# Design review: a minibinder for a Verrucomicrobiales PIN domain-containing protein

The target is a PIN domain-containing protein from Verrucomicrobiales.

Target sequence: MFVILDTNHYREMLLGTPLGDGLTARMQEREADVFTSIVTVQEITQGWTSEINRRKSGRDQIKAYAQFENAIHDFADITILPFDQEAAEEFHRLEKLRIRIGTMDLKIAAIASSHDALLLSRNLVDFQQVPGLRVENWLD

Starting binder sequence: MSAFEKVKEIIETEAKGMARAAYERFYQGVRRKGLEDDEDLLEEFFEIAKKPPEEAIREAVELYRRIQ

Predicted structure:
Amino acid sequence: MFVILDTNHYREMLLGTPLGDGLTARMQEREADVFTSIVTVQEITQGWTSEINRRKSGRDQIKAYAQFENAIHDFADITILPFDQEAAEEFHRLEKLRIRIGTMDLKIAAIASSHDALLLSRNLVDFQQVPGLRVENWLD
Amino acid sequence: MSAFEKVKEIIETEAKGMARAAYERFYQGVRRKGLEDDEDLLEEFFEIAKKPPEEAIREAVELYRRIQ
């Protein structure tokens, strides 16, 4: 089965936390083929640039830059789904339904729906508002 | 046409959706690693691309991971 990780699921898997180990075991048990979206990549990248900017310029940024570099290399280990023509068309369709979730989450939903894939997210309350979207929480 | 150029042609003419995403990542990975002339690797891809979509996607993702 094809699954798409949101930011929380991707981070837990990547960091190998106890929750991430449980997620990985569940993926193996379900024989899941694992993807993420370019929007998740965007969110993670923005998070690291913000962390760098919170630090005093210079030596206090060495660790944050190293972590950002590691994050860039880690993206090579997962297949990243694009925000393509089909996703953009689905996004506009969903916009017209006036679903009250954030724009980035709506883009993630559009990517997942355009592939008829299972989205993994803790944010079931928001994503369950999207008609036809399959969403589950495999972290909790 | 080289074997590597044929990979790109398959992507552009036959692949859609998740298969296209997985194949494109493989293509770019081959370029980054300088593996364009690895004929055994490219033959593995050609055999994968003949399979039903769900199997082809999974195996292309695994093949990409092997060349990282």
């Amino acid at each position: 089965m094809f699954v798409i990780l949101d930011t929380n699921h991707y981070r837990e898997m990547l960091l190998g936390t106890p929750l991430g180990d449980g997620l990985t075991a569940r993926m193996q048990e379900r024989e899941a083929d694992v993807f993420t979206s370019i929007v998740t990549v965007q969110e993670i990248t923005q998070g690291w640039t913000s962390e760098i900017n919170r630090r005093k310029s210079g030596r206090d940024q060495i660790k944050a830059y190293a972590q950002f570099e590691n994050a860039i290399h880690d993206f090579a280990d997962i297949t990243i789904l694009p925000f393509d023509q089909e996703a953009a068309e689905e996004f506009h369709r969903l916009e017209k339904l006036r679903i009250r979730i954030g724009t980035m989450d709506l883009k993630i939903a559009a990517i997942a729906s355009s592939h008829d894939a299972l989205l993994l997210s803790r944010n079931l309350v928001d994503f369950q508002q999207v008609p036809g979207l399959r969403v589950e929480n495999w972290l909790d | 046409m080289s074997a590597f150029e044929k990979v790109k042609e398959i992507i552009e003419t036959e692949a859609k959706g998740m298969a296209r995403a997985a194949y494109e990542r493989f293509y770019q990975g081959v370029r980054r690693k300088g593996l364009e002339d690895d004929e055994d690797l490219l033959e593995e891809f050609f055999e994968i691309a003949k399979k039903p979509p769900e199997e082809a996607i999974r195996e292309a993702v695994e093949l990409y991971r092997r060349i990282q």

Every structure and binding outcome described here is a computational prediction, not a measurement.

## Binder helix 2

Round 1 introduces M18L, in helix 2 of the starting binder, which is the first template. Predicted binding is essentially unchanged. Leucine keeps the position hydrophobic with a less flexible side chain, but neither version can be placed reliably on the target, so there are no contacts to compare. The edit is dropped.

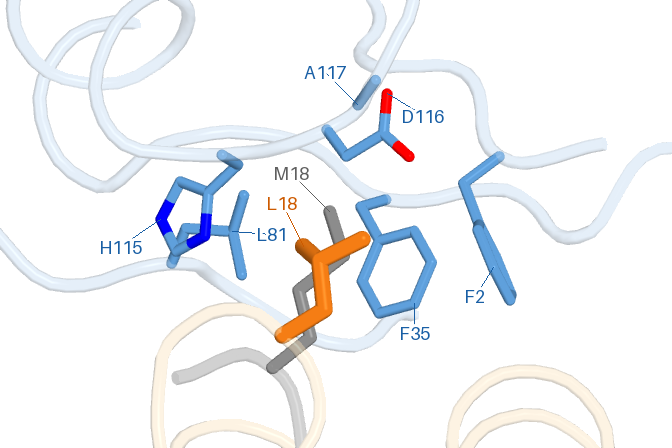
M18L beside target Phe2, Phe35, Leu81 and His115, with the old side chain gray, the new one orange and target residues blue. These views use one predicted model apiece and draw its polar contacts as dashes; some don't hold up in repeat predictions, and the text doesn't count them.

Round 2 tries R25S, further along the same helix, and the binder is predicted to be on par with the template. Trading a long, positive side chain for a small polar one leaves the binding mode just as uncertain. The template stays.

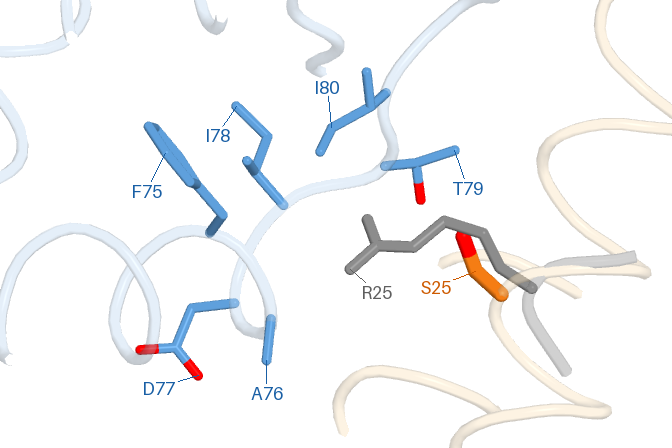
R25S with target residues Phe75 through Ile80.

In round 3, M18I/A22R is expected to lower affinity. Isoleucine branches close to the backbone, which helices tolerate less well, and arginine adds bulk and charge to helix 2. With no dependable pose before or after, contacts cannot explain the loss or assign it to either edit. Both are discarded.

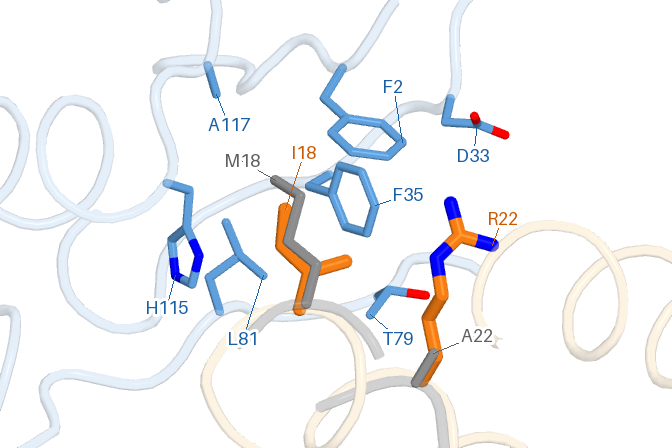
M18I/A22R near target Phe2, Asp33, Phe35, Thr79 and Leu81.

When round 4 introduces R25H, predicted binding improves. The binder now settles into a definite position. Its His25 lies against target Ile78 and Thr79, and hydrogen-bonds to Thr79 and to the backbone of target Ala76.

Here a target helix runs out into a loop, a kind of junction that often leaves backbone groups exposed. Histidine's compact ring can both donate and accept hydrogen bonds while offering a flat face for packing, a combination that arginine and serine apparently could not match. R25H enters the template.

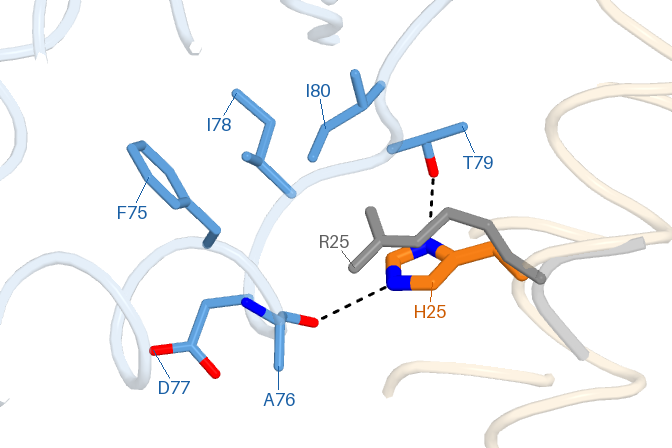
R25H with target Ala76, Ile78, Thr79 and their neighbors.

Round 5 combines H25F/E54W, and the predicted binding is far looser than the template's. The pose becomes uncertain again. Phenylalanine keeps a ring at binder position 25 but cannot make histidine's hydrogen bonds. In helix 4, a bulky tryptophan replaces Glu54, which rested against target Phe2. Either change could be responsible, and neither is kept.

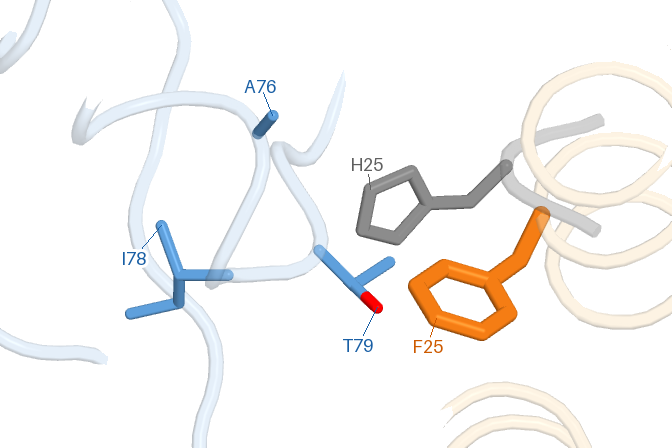
H25F laid onto the template's pose, with target Ala76, Ile78 and Thr79.

In round 6, A22Q is expected to weaken binding. Binder Ala22, about a helical turn from His25, only grazes target Thr79, yet with glutamine there the binder has no reliable placement. The likely inference is that helix 2 passes too close to the target for a long side chain, which would also fit the arginine of round 3. Ala22 stays.

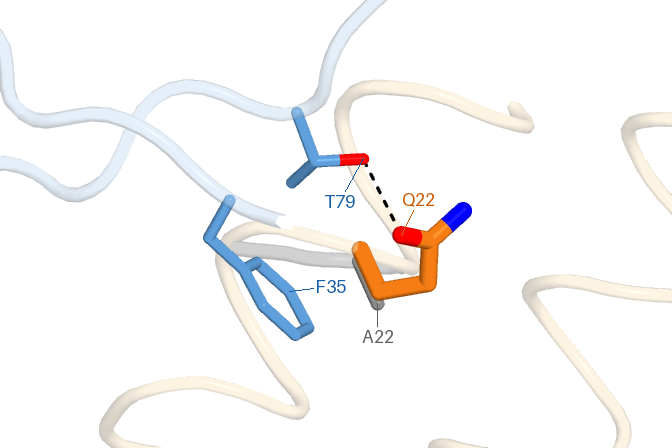
A22Q with target Phe35 and Thr79.

When round 7 brings in A15P/H25M, predicted binding is greatly weakened and the defined pose is lost. Binder Ala15 sits in a loop and has no consistent contact with the target, though proline could restrict the backbone leading into helix 2. Methionine at 25 can pack, but is a poor substitute for histidine's hydrogen bonding to Ala76 and Thr79. The two effects cannot be separated, and the template is unchanged.

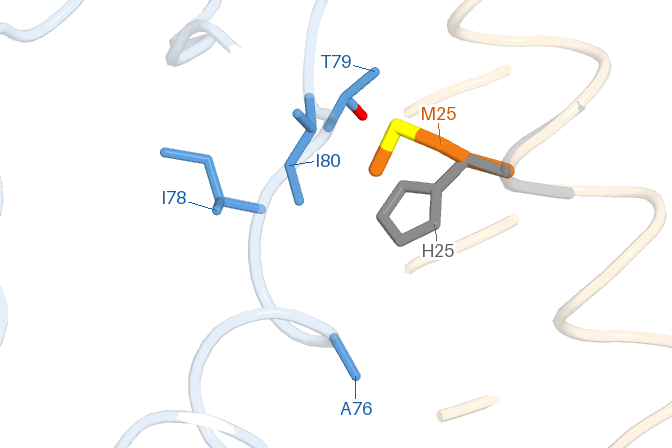
H25M laid onto the template's pose, with target Ala76, Ile78, Thr79 and Ile80.

## Binder helix 4 and the target's strands

Round 8 tests E54R/Y64F, both in helix 4, and the binder is predicted to be tighter than the template. Arg54 lies against target Phe2, as the glutamate did. Phe64 gives up the tyrosine's hydrogen bond to the Ala76 backbone and rests on target Asp77 instead. Elsewhere, binder His25 gains hydrogen bonds to the backbone of Ile78 and Thr79, while binder Met18 loses touch with target Ile4.

A positive charge may suit a surface that carries target Glu31 and Asp33, although Arg54 forms no salt bridge. Removing the tyrosine hydroxyl may let His25 seat more fully against the loop. Neither edit is tested alone, and both are carried forward.

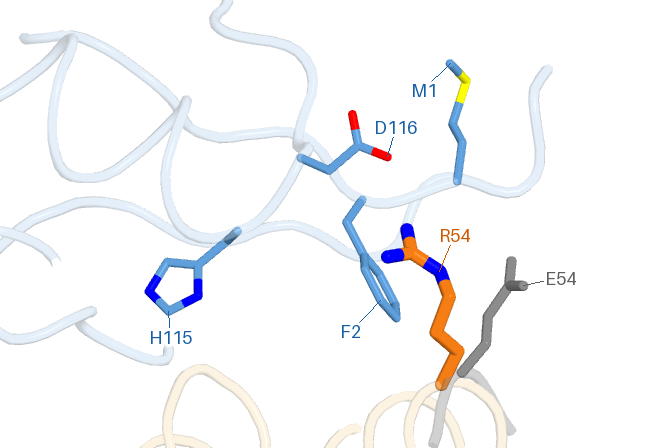
E54R with target Met1, Phe2, His115 and Asp116.

In round 9, R54L/R58Q is expected to lower affinity. Leu54 still meets target Phe2. Binder Arg58 lay against target Asp33, and Gln58 keeps that contact, adds a hydrogen bond to it and also reaches Phe2. These added contacts do not account for the loss. A plausible cause is the removal of positive charge beside an acidic patch, so both arginines remain.

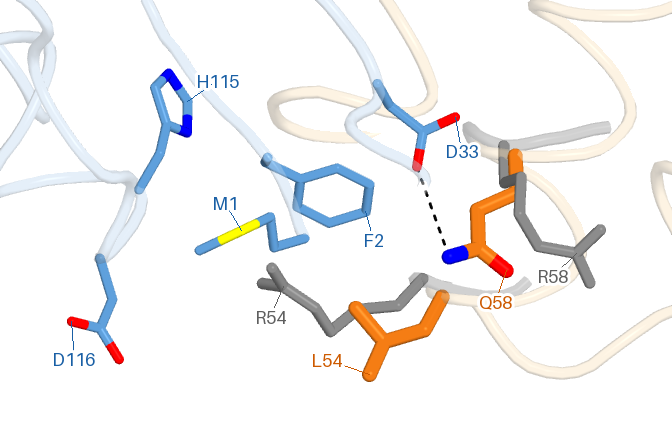
R54L/R58Q with target Met1, Phe2, Asp33, His115 and Asp116.

When round 10 introduces I57V/F64Y, predicted binding is weakened. Binder Val57 touches target Phe2 and Phe35 just as Ile57 did, but is a carbon smaller and may fill the space less well. Tyr64 moves from Asp77 to Ala76 and restores its backbone hydrogen bond there, while His25 loses its bond to the Thr79 backbone.

This partly reverses the shift in round 8, suggesting that the tyrosine hydroxyl interferes with the seating of His25. The valine may share the blame, and neither edit is kept.

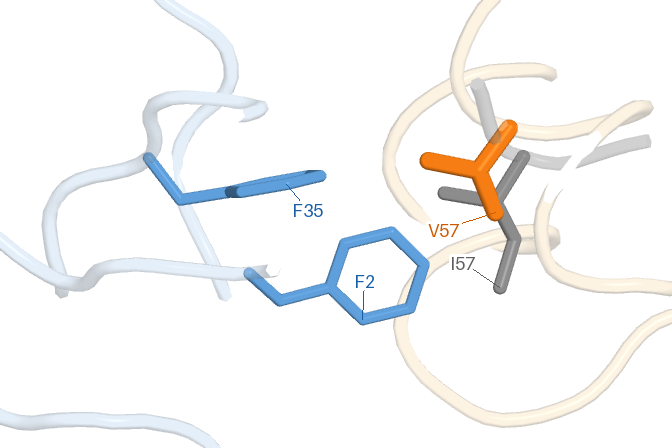
I57V with target Phe2 and Phe35.

Round 11 pairs M18L/V61Q, and the binder is predicted to be far tighter than the template. Leu18 meets the same target residues as the methionine: Phe2, Phe35, Leu81 and His115. In helix 4, Val61 simply rested on Phe35, whereas Gln61 hydrogen-bonds to target Thr79 and to the backbone of Val34, in a strand. Binder Arg58 also gains a salt bridge with target Glu31 and a hydrogen bond to its backbone.

Glutamine has the reach and the amide group to link these polar partners, and leucine may fill the largely hydrophobic pocket with less loss of flexibility. The new contacts point toward Gln61. However, the neutral M18L result in round 1 came from a binder with no settled pose, so it does not rule out a contribution from leucine here. Both edits join the template.

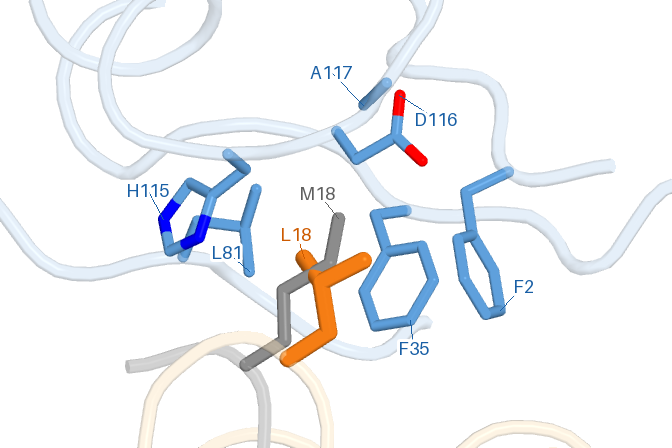
M18L with target Phe2, Phe35, Leu81 and His115.

## Around target Thr79 and Phe35

In round 12, H25I is expected to lower affinity sharply. The binder adopts a different pose, with Ile25 against target Phe35 and Thr79, and the histidine's hydrogen bonds to Ala76, Ile78 and Thr79 are gone. This single edit isolates what rounds 5 and 7 could only suggest: a hydrophobic side chain does not replace His25, probably because its polar contacts set the binder's position. The histidine is retained.

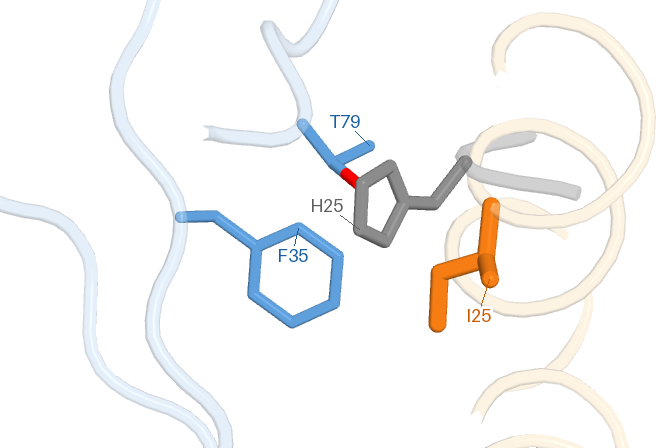
H25I with target Phe35 and Thr79, the old binder laid onto the new pose.

When round 13 introduces Q61I, predicted binding is weakened. Ile61 leans on target Phe35, much as the original valine did, and cannot hydrogen-bond to Val34 or Thr79. Despite the aromatic ring nearby, this position appears better served by a side chain that satisfies the target's polar groups. Gln61 stays.

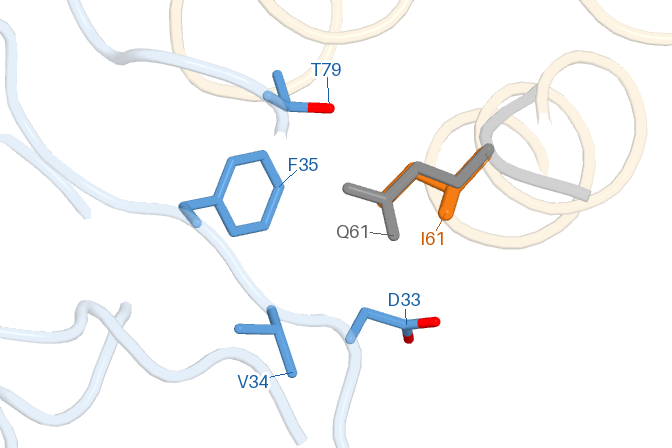
Q61I with target Asp33, Val34, Phe35 and Thr79.

## Around target Leu81, His115 and Asp77

Round 14 tries L18I/F64H, and the predicted binding is far looser than the template's. Ile18 keeps target Phe2, Phe35 and His115 but no longer reaches Leu81. His64 loses the phenylalanine's contact with Asp77 and only brushes Ala76, while binder Gln61 picks up contact with Phe35.

Isoleucine is the same size as leucine, so its earlier branch point probably explains the poorer reach. The smaller, more polar ring at 64 seems to cover less of the target. Either could drive the loss, and both edits are dropped.

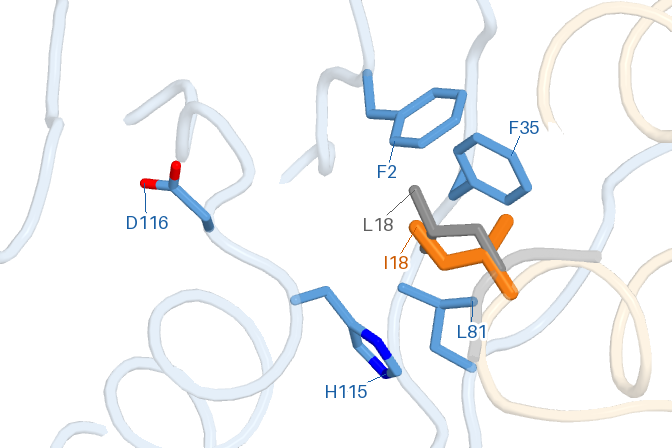
L18I with target Phe2, Phe35, Leu81 and His115.

In round 15, L18G/F64R is expected to reduce affinity greatly. The binder can no longer be placed with confidence. Glycine removes the side chain that filled the pocket around Phe35 and Leu81, and tends to destabilize a helix. Arginine might seem a natural partner for target Asp77, but any such benefit fails to rescue this pair. The template stands.

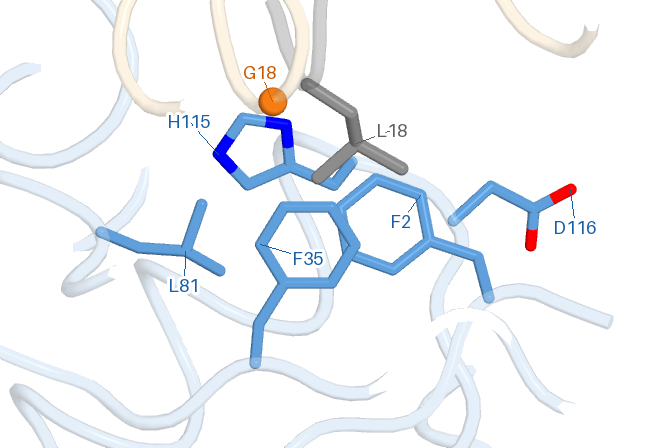
L18G with target Phe2, Phe35, Leu81 and His115.

When round 16 introduces G17I/L18N, predicted binding is much weaker, again without a dependable pose. Binder Gly17, in the loop before helix 2, only skims target His115, and isoleucine may crowd that spot or resist the loop's shape. Asparagine is near leucine's size but would bring a polar amide into mostly hydrophobic surroundings. The causes are not separable, and neither edit is kept.

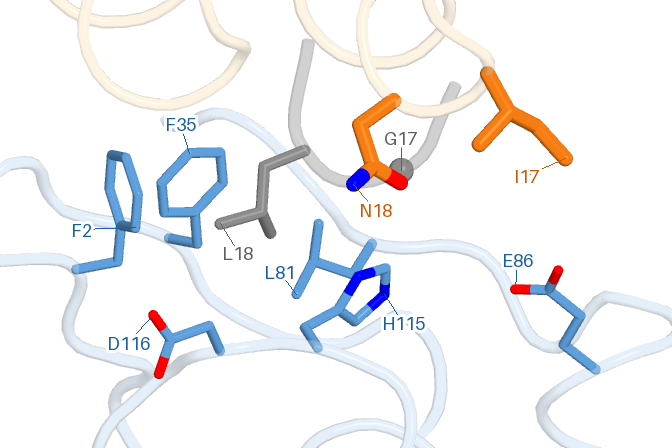
G17I/L18N laid onto the template's pose, with target Phe2, Phe35, Leu81 and His115.

## The interface as a whole

The best design is the round 11 template, carrying M18L/R25H/E54R/V61Q/Y64F. It is predicted to bind far better than the starting binder, with a confidently modelled interface.

Final binder sequence: MSAFEKVKEIIETEAKGLARAAYEHFYQGVRRKGLEDDEDLLEEFFEIAKKPPREAIREAQELFRRIQ

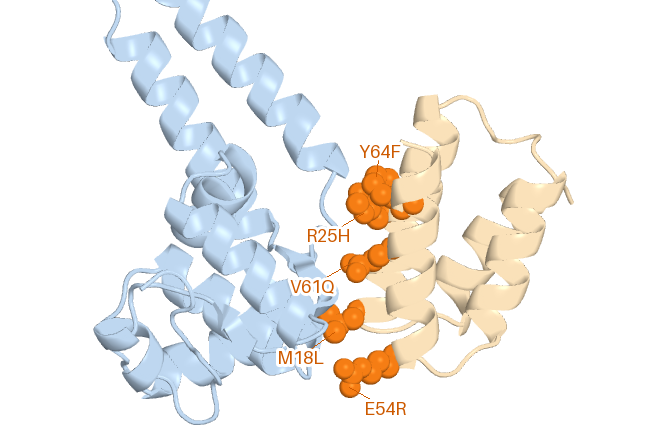
The final complex, with the target pale blue, the binder pale orange and the side chains that differ from the start as orange spheres.

The predictions favor a hydrophobic center with specific polar contacts around it. At the center, binder Leu18 fills the pocket of target Phe2, Phe35, Leu81 and His115, with Ile57 also covering the phenylalanines. Variants with glycine, asparagine or isoleucine at 18, or valine at 57, all fare worse, though always alongside another edit.

The clearest predicted preferences, supported by single edits, are histidine at binder position 25, bonding to target Ala76, Ile78 and Thr79, and glutamine at 61, linking the Val34 backbone to Thr79. Hydrophobic replacements are disfavored at both. Position 22 appears to need a small residue such as alanine.

On evidence from paired edits, the predictions also favor binder Arg54 against target Phe2, Arg58 forming salt bridges with Glu31 and Asp33, and Phe64 against Asp77. They argue for keeping those positive charges, avoiding polar replacements at 64, and leaving the binder loop at Ala15 and Gly17 small and flexible.